# Reading a minibinder's interface with universal stress protein F

Target, universal stress protein F from Oceanobacillus: MSMNILVAYDGSDLSKKAVEEAKEQVKLAEDAIVHVVTVISNGGPTVNAALARAFMDDLAEEARPAIHEIYKDLEADGIACETEVLIDYSFRNPGSKVIEYAKEKEIDLIVLGSRGLGGVGRFLLGSVSTQIVHQSACKVLVVK

Starting binder, 81 residues: FLAYIIVEPLRDGSWYVEVVVQPDPSKYNKDRSGKLISSKYLKTKDEAVDLLMQIDEIVDEAHDADSAELAVARLEELFNQ

Structure prediction before any mutation:
């Protein structure tokens, strides 16, 4: 039986550290699958719903090459990996998309980068990380 | 300085929070494990999240050897409350 590990990835240094930590967690498990997930939750500058959705679809396509490179890196290390780009069309609840995925895929461990409010501007993954910790039903490992 | 924070819901409805630090990663040449600072069982999710936020704030202050040493001491004090 496989352990399902989710990594929330946004390209930041902390999310890259989360990928590296997921590799370490795989070593501790007898059999594991790593799910690398990116969430798009930015509708752009428009209030037009159709244009906002199109903008998010474009962002999702822009994210796929990076997440595919992570897949290749994990595959090269012999690690079973699935990748997914989630789109939060409400652009108000990106953490819920990750939690829904985690329930659907029976994730046992979520690995993510921490982001405090310590003086830098808004960080997309930091906001999502806080939501995930609040809403998660499974173990969460935060890398700082 | 690296820090790992674990937040785990338990079957009885309580919560487990653990912080592990690796103040100088260059000293740990063969394994990635850090030094366990402390762990705590909490009755509610809100308490666990509050503790996580306090840990996050303390770790944010660690950016060199001196501030990392201070952060470790503050984490130890936090868990002794």
């Amino acid at each position: 039986m496989s352990m399902n590990i989710l990594v929330a990835y946004d390209g930041s240094d902390l999310s890259k550290k989360a990928v590296e930590e997921a590799k370490e967690q795989v070593k501790l498990a007898e059999d594991a699958i790593v799910h690398v997930v990116t969430v798009i939750s930015n509708g752009g500058p428009t209030v037009n719903a159709a244009l906002a959705r199109a903008f998010m679809d474009d962002l999702a396509e822009e994210a796929r090459p990076a997440i595919h490179e992570i897949y290749k890196d994990l595959e090269a290390d012999g690690i079973a990996c699935e990748t997914e780009v989630l789109i939060d069309y409400s652009f108000r609840n990106p953490g819920s998309k990750v939690i829904e995925y985690a329930k659907e895929k029976e994730i046992d461990l979520i690995v993510l980068g921490s982001r405090g409010l310590g003086g830098v501007g808004r960080f997309l993954l930091g906001s999502v990380s806080t939501q995930i910790v609040h809403q998660s039903a499974c173990k969460v490992l935060v890398v700082k | 300085f690296l820090a790992y924070i674990i937040v785990e819901p338990l079957r009885d409805g309580s919560w487990y929070v653990e912080v592990v630090v690796q103040p100088d990663p260059s000293k740990y040449n063969k394994d990635r494990s850090g030094k366990l600072i402390s762990s705590k069982y909490l009755k509610t999710k809100d308490e666990a999240v509050d503790l996580l936020m306090q840990i996050d704030e303390i770790v944010d202050e660690a950016h060199d050897a001196d501030s990392a040493e201070l952060a470790v001491a503050r984490l130890e004090e936090l868990f002794n409350q």

The site centres on the target strand from Lys139 to Lys144, which pairs with the binder's first strand. The binder's first helix lies against target Val133, His134 and Lys144, and a binder loop reaches target Glu21.

All structures and outcomes here are computed, not measured. Each variant is made from, and compared with, the working design, the best so far. Residues belong to the binder unless marked as the target's.

## 1. P9Y + D60W

Q: Pro9 rests on target Cys138, and Asp60 forms salt bridges with target Arg115 and Lys144. What do aromatic replacements do?

A: The variant is predicted to bind worse. In a different pose, Tyr9 grazes target Ile132 and Ser136, while Trp60 meets target Ser114, Arg115 and Lys144. These contacts may not repay the lost salt bridges.

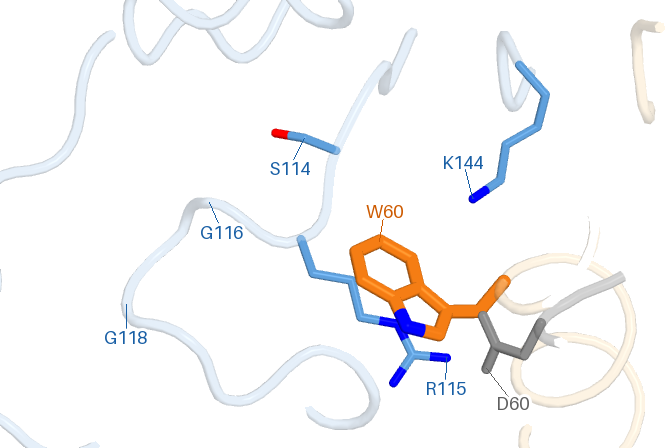
D60W, old side chain gray and new orange, with target residues including Ser114, Arg115 and Lys144 in blue. Throughout, dashed lines are the polar contacts of just the one model drawn; the text follows the consensus of the predictions, so the two can differ.

## 2. P9D + D56I

Q: Helix residue Asp56 pairs with target Lys144. What if it turns hydrophobic while Pro9, against target Cys138, turns acidic?

A: Predicted binding is far worse. No reliable pose emerges, so blaming the missing charge pair is conjecture.

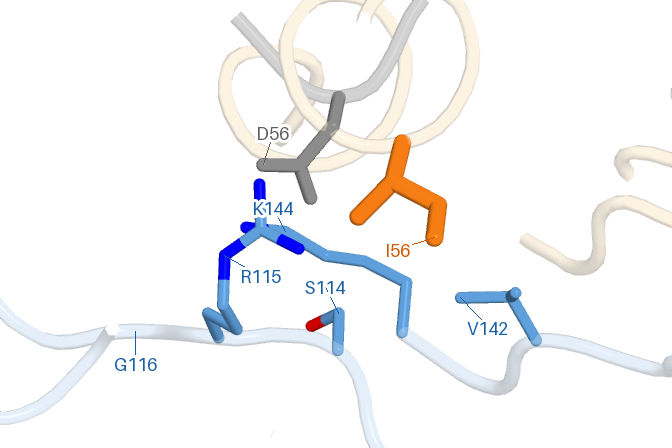
D56I with target Arg115, Val142 and Lys144.

## 3. Y4F + K45M

Q: Strand residue Tyr4 touches target Glu21 and Val143; helix residue Lys45 hydrogen-bonds to the backbone of target His134. Do their polar tips matter?

A: This variant is predicted to bind about as well and is not kept. Both replacements preserve the packing. Met45 lacks the hydrogen bond, perhaps offset by a new one from Tyr28 to target Glu21.

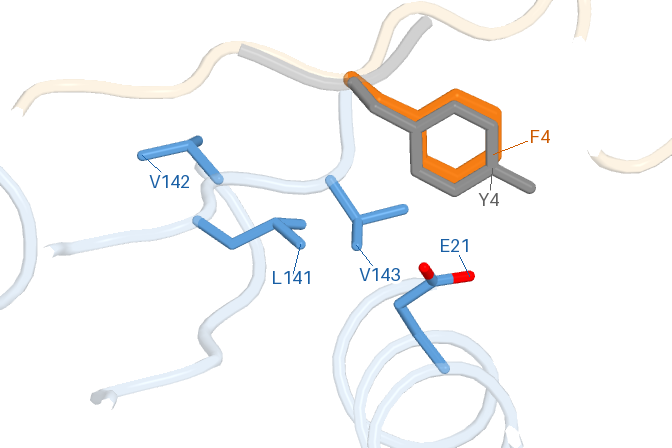
Y4F with target Glu21, Leu141 and Val143.

## 4. I5A + K45R

Q: Ile5 pairs backbones with target Val142, and Lys45 bonds to target His134. What follows from shrinking one and enlarging the other?

A: The model predicts worse binding. Ala5 keeps the pairing, while Arg45 touches target His134 without the hydrogen bond. That loss or the reduced hydrophobic bulk could be responsible.

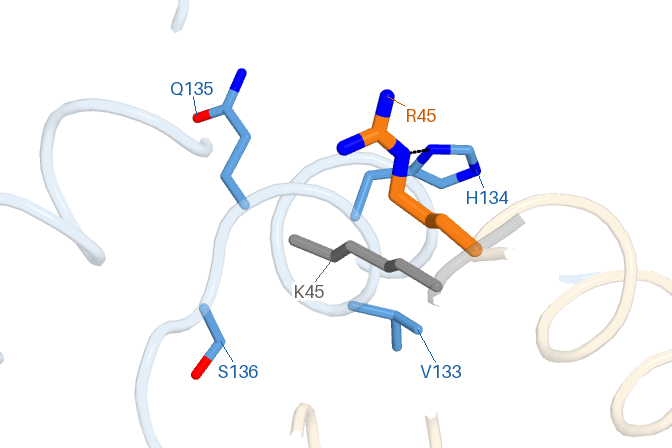
K45R with target Val133 through Ser136.

## 5. E8Q + P9E

Q: Glu8 and Pro9 lie against target Lys139 and Cys138, respectively. Can the negative charge move one place along?

A: The variant is predicted to bind far worse. Without a dependable pose, contacts cannot explain why.

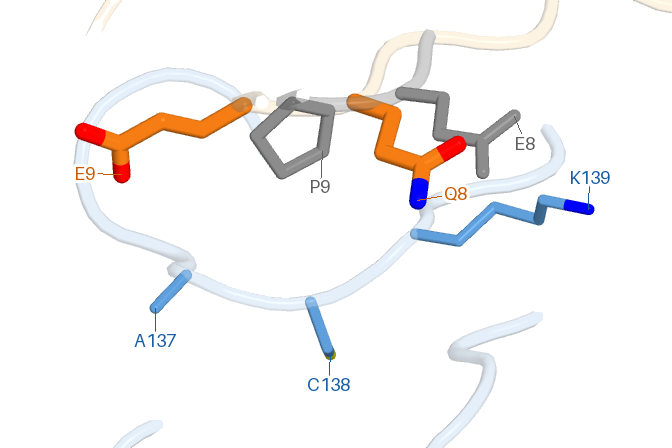
E8Q + P9E with target Ala137, Cys138 and Lys139.

## 6. I5N + D60E

Q: Ile5 pairs with target Val142, and Asp60 with target Arg115 and Lys144. How do a polar strand residue and a longer acid fare?

A: Binding is predicted to be far worse, and the pose is uncertain. Asparagine, a poor strand former, may unsettle the pairing.

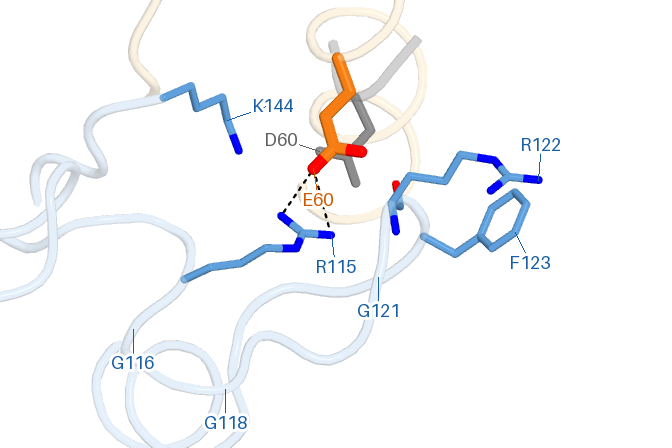
D60E with target Arg115, Arg122 and Lys144.

## 7. F1M + Y4F

Q: Terminal Phe1 just brushes target Lys144, while Tyr4 sits on target Glu21 and Val143. What if both change?

A: This variant is predicted to bind better and becomes the working design. Met1 remains peripheral, Phe4 adds target Leu141, Tyr28 bonds to target Glu21, and Asp60 settles against target Lys144. Fuller packing may help, but Y4F brings no gain alongside K45M, so the credit belongs to the pair.

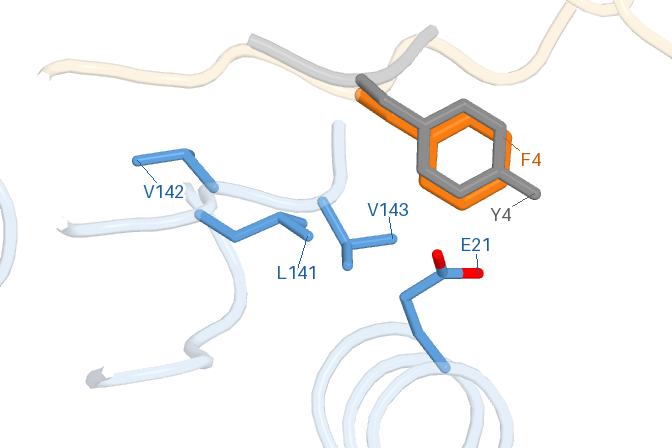
Y4F with target Glu21 and Leu141 through Val143.

## 8. A3K + K45R

Q: Ala3 pairs backbones with target Lys144, and Lys45 bonds to target His134. How do long, basic replacements fit?

A: The prediction is far worse binding. Arg45 adds contacts with target Gln135 and Ser136, but Lys3 loses the backbone bond, and links to target Lys17, Glu21 and Glu24 break. Repulsion between Lys3 and target Lys144 may contribute.

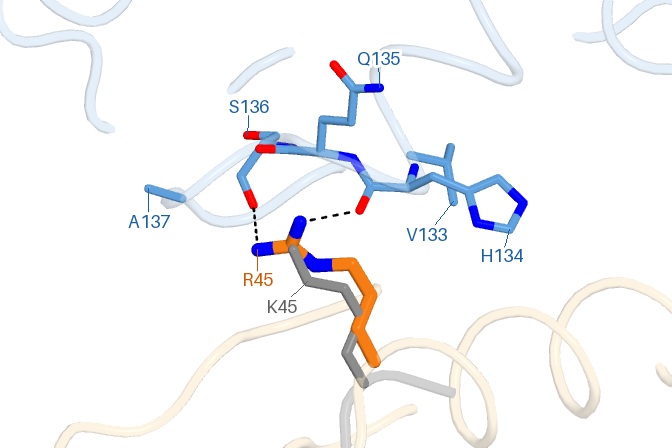
K45R with target His134, Gln135 and Ser136.

## 9. I5Y + V7Y

Q: Ile5 and Val7 pair with target Val142 and Val140, and Val7 also touches target Val133. What do tyrosines do here?

A: The variant is predicted to bind far worse. Both backbone bonds vanish, leaving glancing contacts with target Val140 and Lys139. The rings are probably too bulky together for close strand pairing.

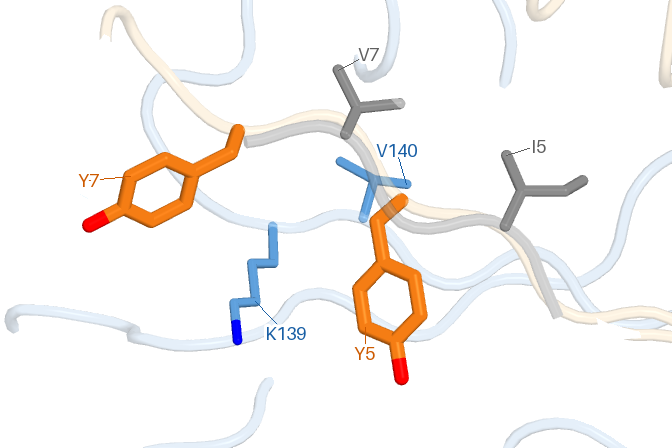
I5Y + V7Y with target Lys139 and Val140, the old binder overlaid on the new pose.

## 10. E8M + N80S

Q: Glu8 leans on target Lys139; Asn80, in the second helix, has no lasting target contact. What does replacing both do?

A: Worse binding is predicted. Met8 still touches target Lys139 and Ser80 stays unengaged, so lost charge attraction is a plausible cause.

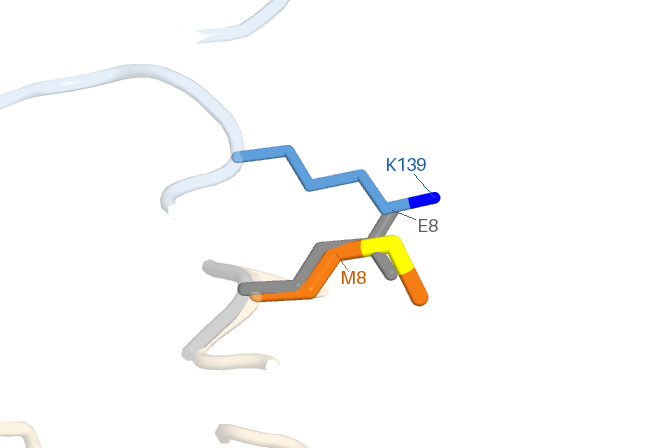
E8M with target Lys139.

## 11. R32G + A73K

Q: Loop residue Arg32 forms salt bridges with target Glu21 and Glu24, while Ala73, in the second helix, is off the interface. What do glycine and lysine bring?

A: Predicted binding is about the same, and the working design stands. Neither new residue holds onto the target, suggesting these salt bridges are dispensable.

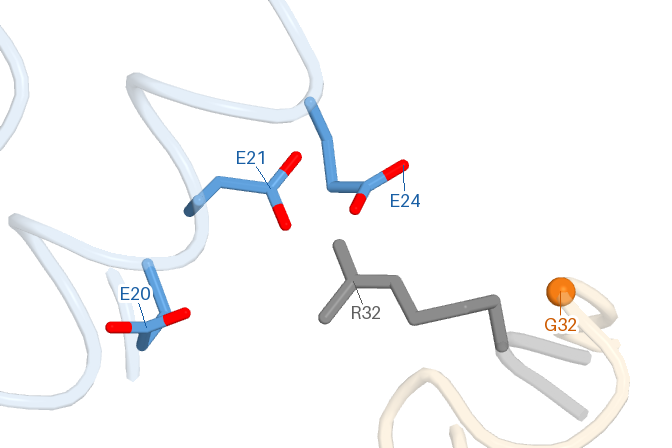
R32G with target Glu20, Glu21 and Glu24.

## 12. Y28R + V49R

Q: Loop residue Tyr28 hydrogen-bonds to target Glu21, and helix residue Val49 touches target His134. What about two arginines?

A: The design is predicted to bind far worse. Arg28 finds no stable partner, Arg49 stays on target His134, and Arg32 loses its bridge to target Glu24. A long, charged side chain may fit poorly in valine's place.

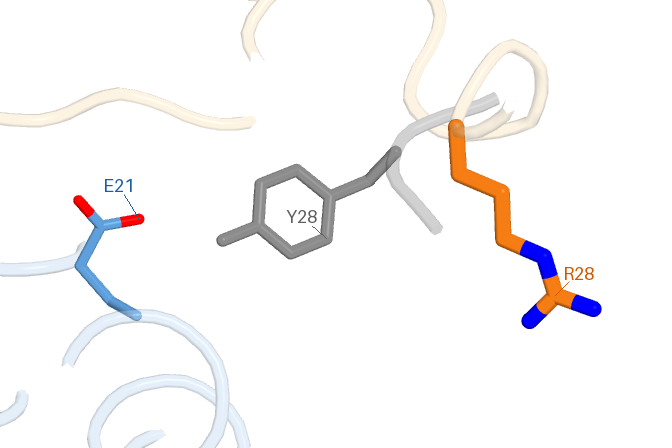
Y28R with target Glu21.

## 13. L2D + V59E

Q: Strand residue Leu2 rests against target Lys17, and helix residue Val59 against target Lys144. Do acids suit these lysines?

A: Modelled binding is far worse. Asp2 gains a salt bridge to target Lys17 and Glu59 keeps its contact, but Phe4 loses target Glu21 and Val143, and Tyr28 its hydrogen bond. Nonpolar contact with the lysine stems may seat the binder better.

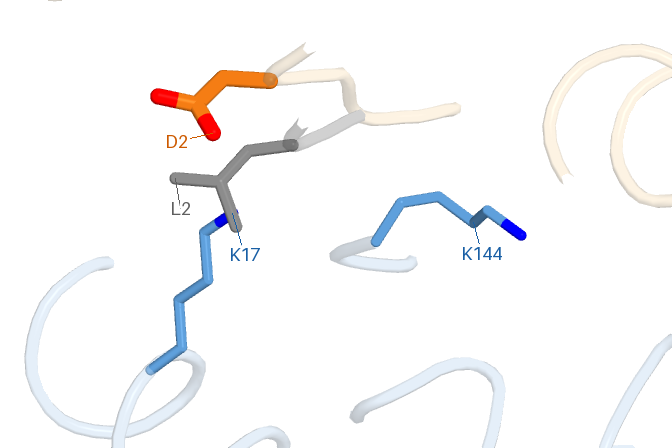
L2D with target Lys17 and Lys144.

## 14. V7P + E8D

Q: Val7 pairs backbones with target Val140, and Glu8 touches target Lys139. What happens with proline and a shorter acid?

A: The variant is predicted to bind worse. The pose shifts: Pro7 meets target Cys138 and Lys139, Asp8 disengages, and Met1 replaces Ala3 in pairing with target Lys144. Proline's lack of an amide hydrogen likely disturbs the strand.

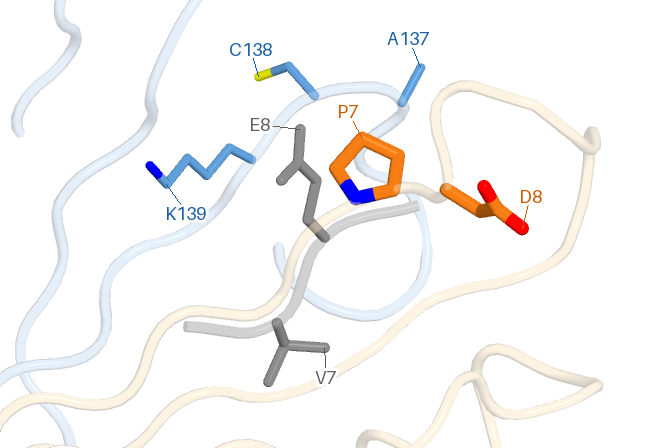
V7P + E8D with target Cys138 and Lys139, the old binder overlaid on the new pose.

## 15. E8Y + R32Q

Q: Glu8 meets target Lys139, and Arg32 bridges to target Glu21 and Glu24. What if both become neutral?

A: Predicted binding is far worse. Tyr8 stays on target Lys139, but Gln32 disengages, and Leu2, Ile6 and Pro9 lose their packing. Since variant 11 tolerates losing Arg32, E8Y is the likelier cause.

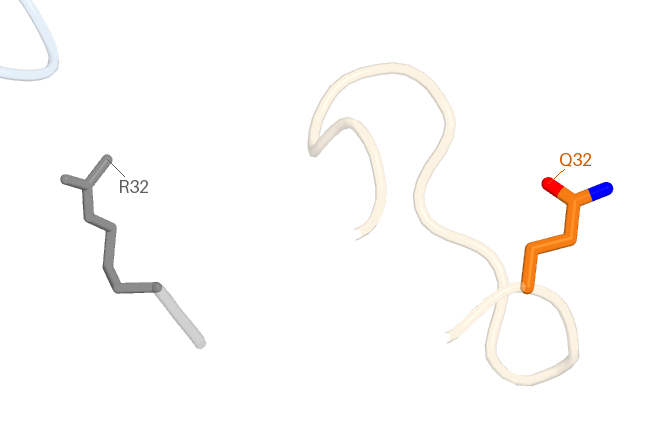
R32Q, the old binder overlaid on the new pose, with no target residue near enough to draw.

## 16. E57A + D66E

Q: Glu57 and Asp66, in the first and second helices, make no persistent target contact. Does changing them matter?

A: The variant is predicted to bind about equally and is set aside. Ala57 only skims target Leu124 and Glu66 stays unengaged, which probably explains the similarity.

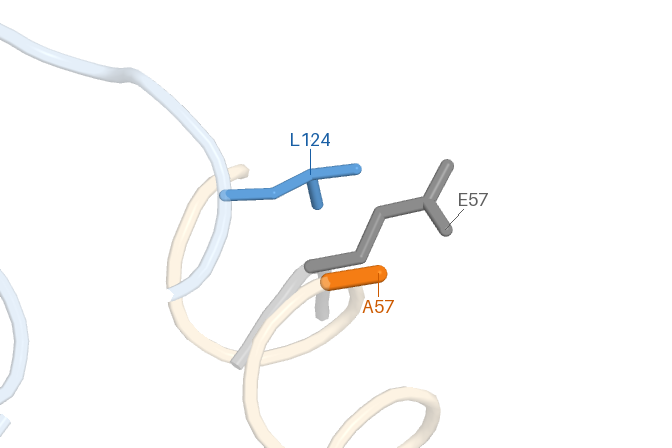
E57A with target Leu124.

## 17. L52Y + E57A

Q: In the first helix, Leu52 touches target Val133, while Glu57 has no regular target partner. How do tyrosine and alanine compare?

A: The variant is predicted to bind better, and both changes enter the working design. Tyr52 spans target Val133 and Val142, while Ala57 stays unengaged. The Tyr28 bond to target Glu21 and the Arg32 bridge to target Glu24 disappear. Broader ring packing is the likely benefit, although L52Y is never tested alone.

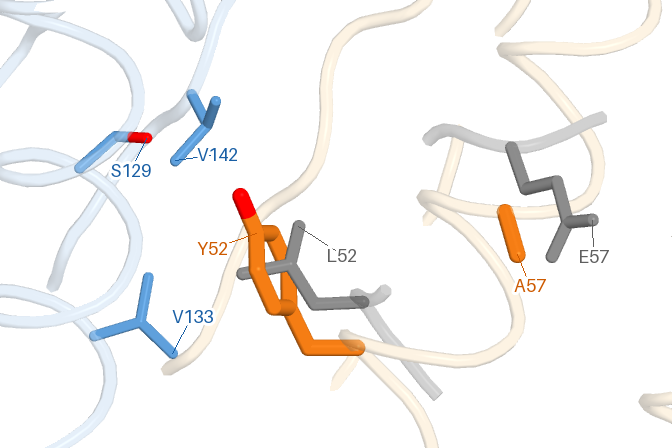
L52Y + E57A with target Ser129, Val133 and Val142.

## What this target wants

Variant 17 is the best overall. It carries F1M + Y4F + L52Y + E57A and is predicted to bind far better than the start, with a confidently modelled interface.

Final binder: MLAFIIVEPLRDGSWYVEVVVQPDPSKYNKDRSGKLISSKYLKTKDEAVDLYMQIDAIVDEAHDADSAELAVARLEELFNQ

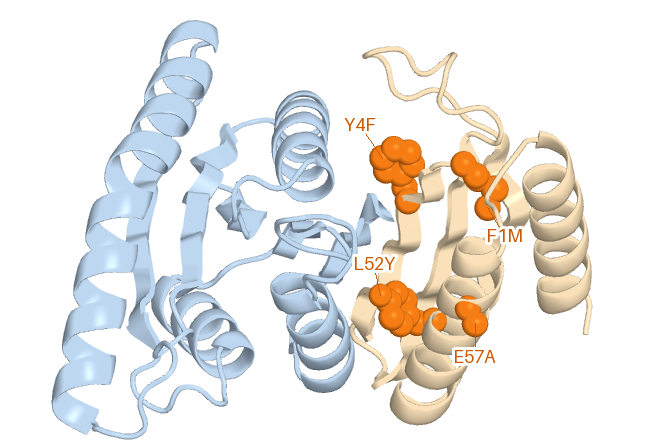
The final complex, target pale blue and binder pale orange, with side chains that differ from the start as orange spheres.

The predictions favor an intact strand pairing, with Ala3, Ile5 and Val7 bonded to the backbones of target Lys144, Val142 and Val140. That suggests a small residue at binder position 3 and branched hydrophobics at 5 and 7, flanked by nonpolar Leu2, Phe4, Ile6 and Pro9, with acidic Glu8 beside target Lys139.

Along the helix, they favor Lys45 and compact Val49 at target His134, an aromatic Tyr52 across target Val133 and Val142, and acidic Asp56 and Asp60 with nonpolar Val59 around target Lys144. The loop's polar contacts appear more negotiable.

Because changes come in pairs, the cautions are inferences: avoid proline or bulky rings where the strands pair, positive charge at binder positions 3 and 49, acids at 2, 9 and 59, and removing the acids at 8, 56 and 60.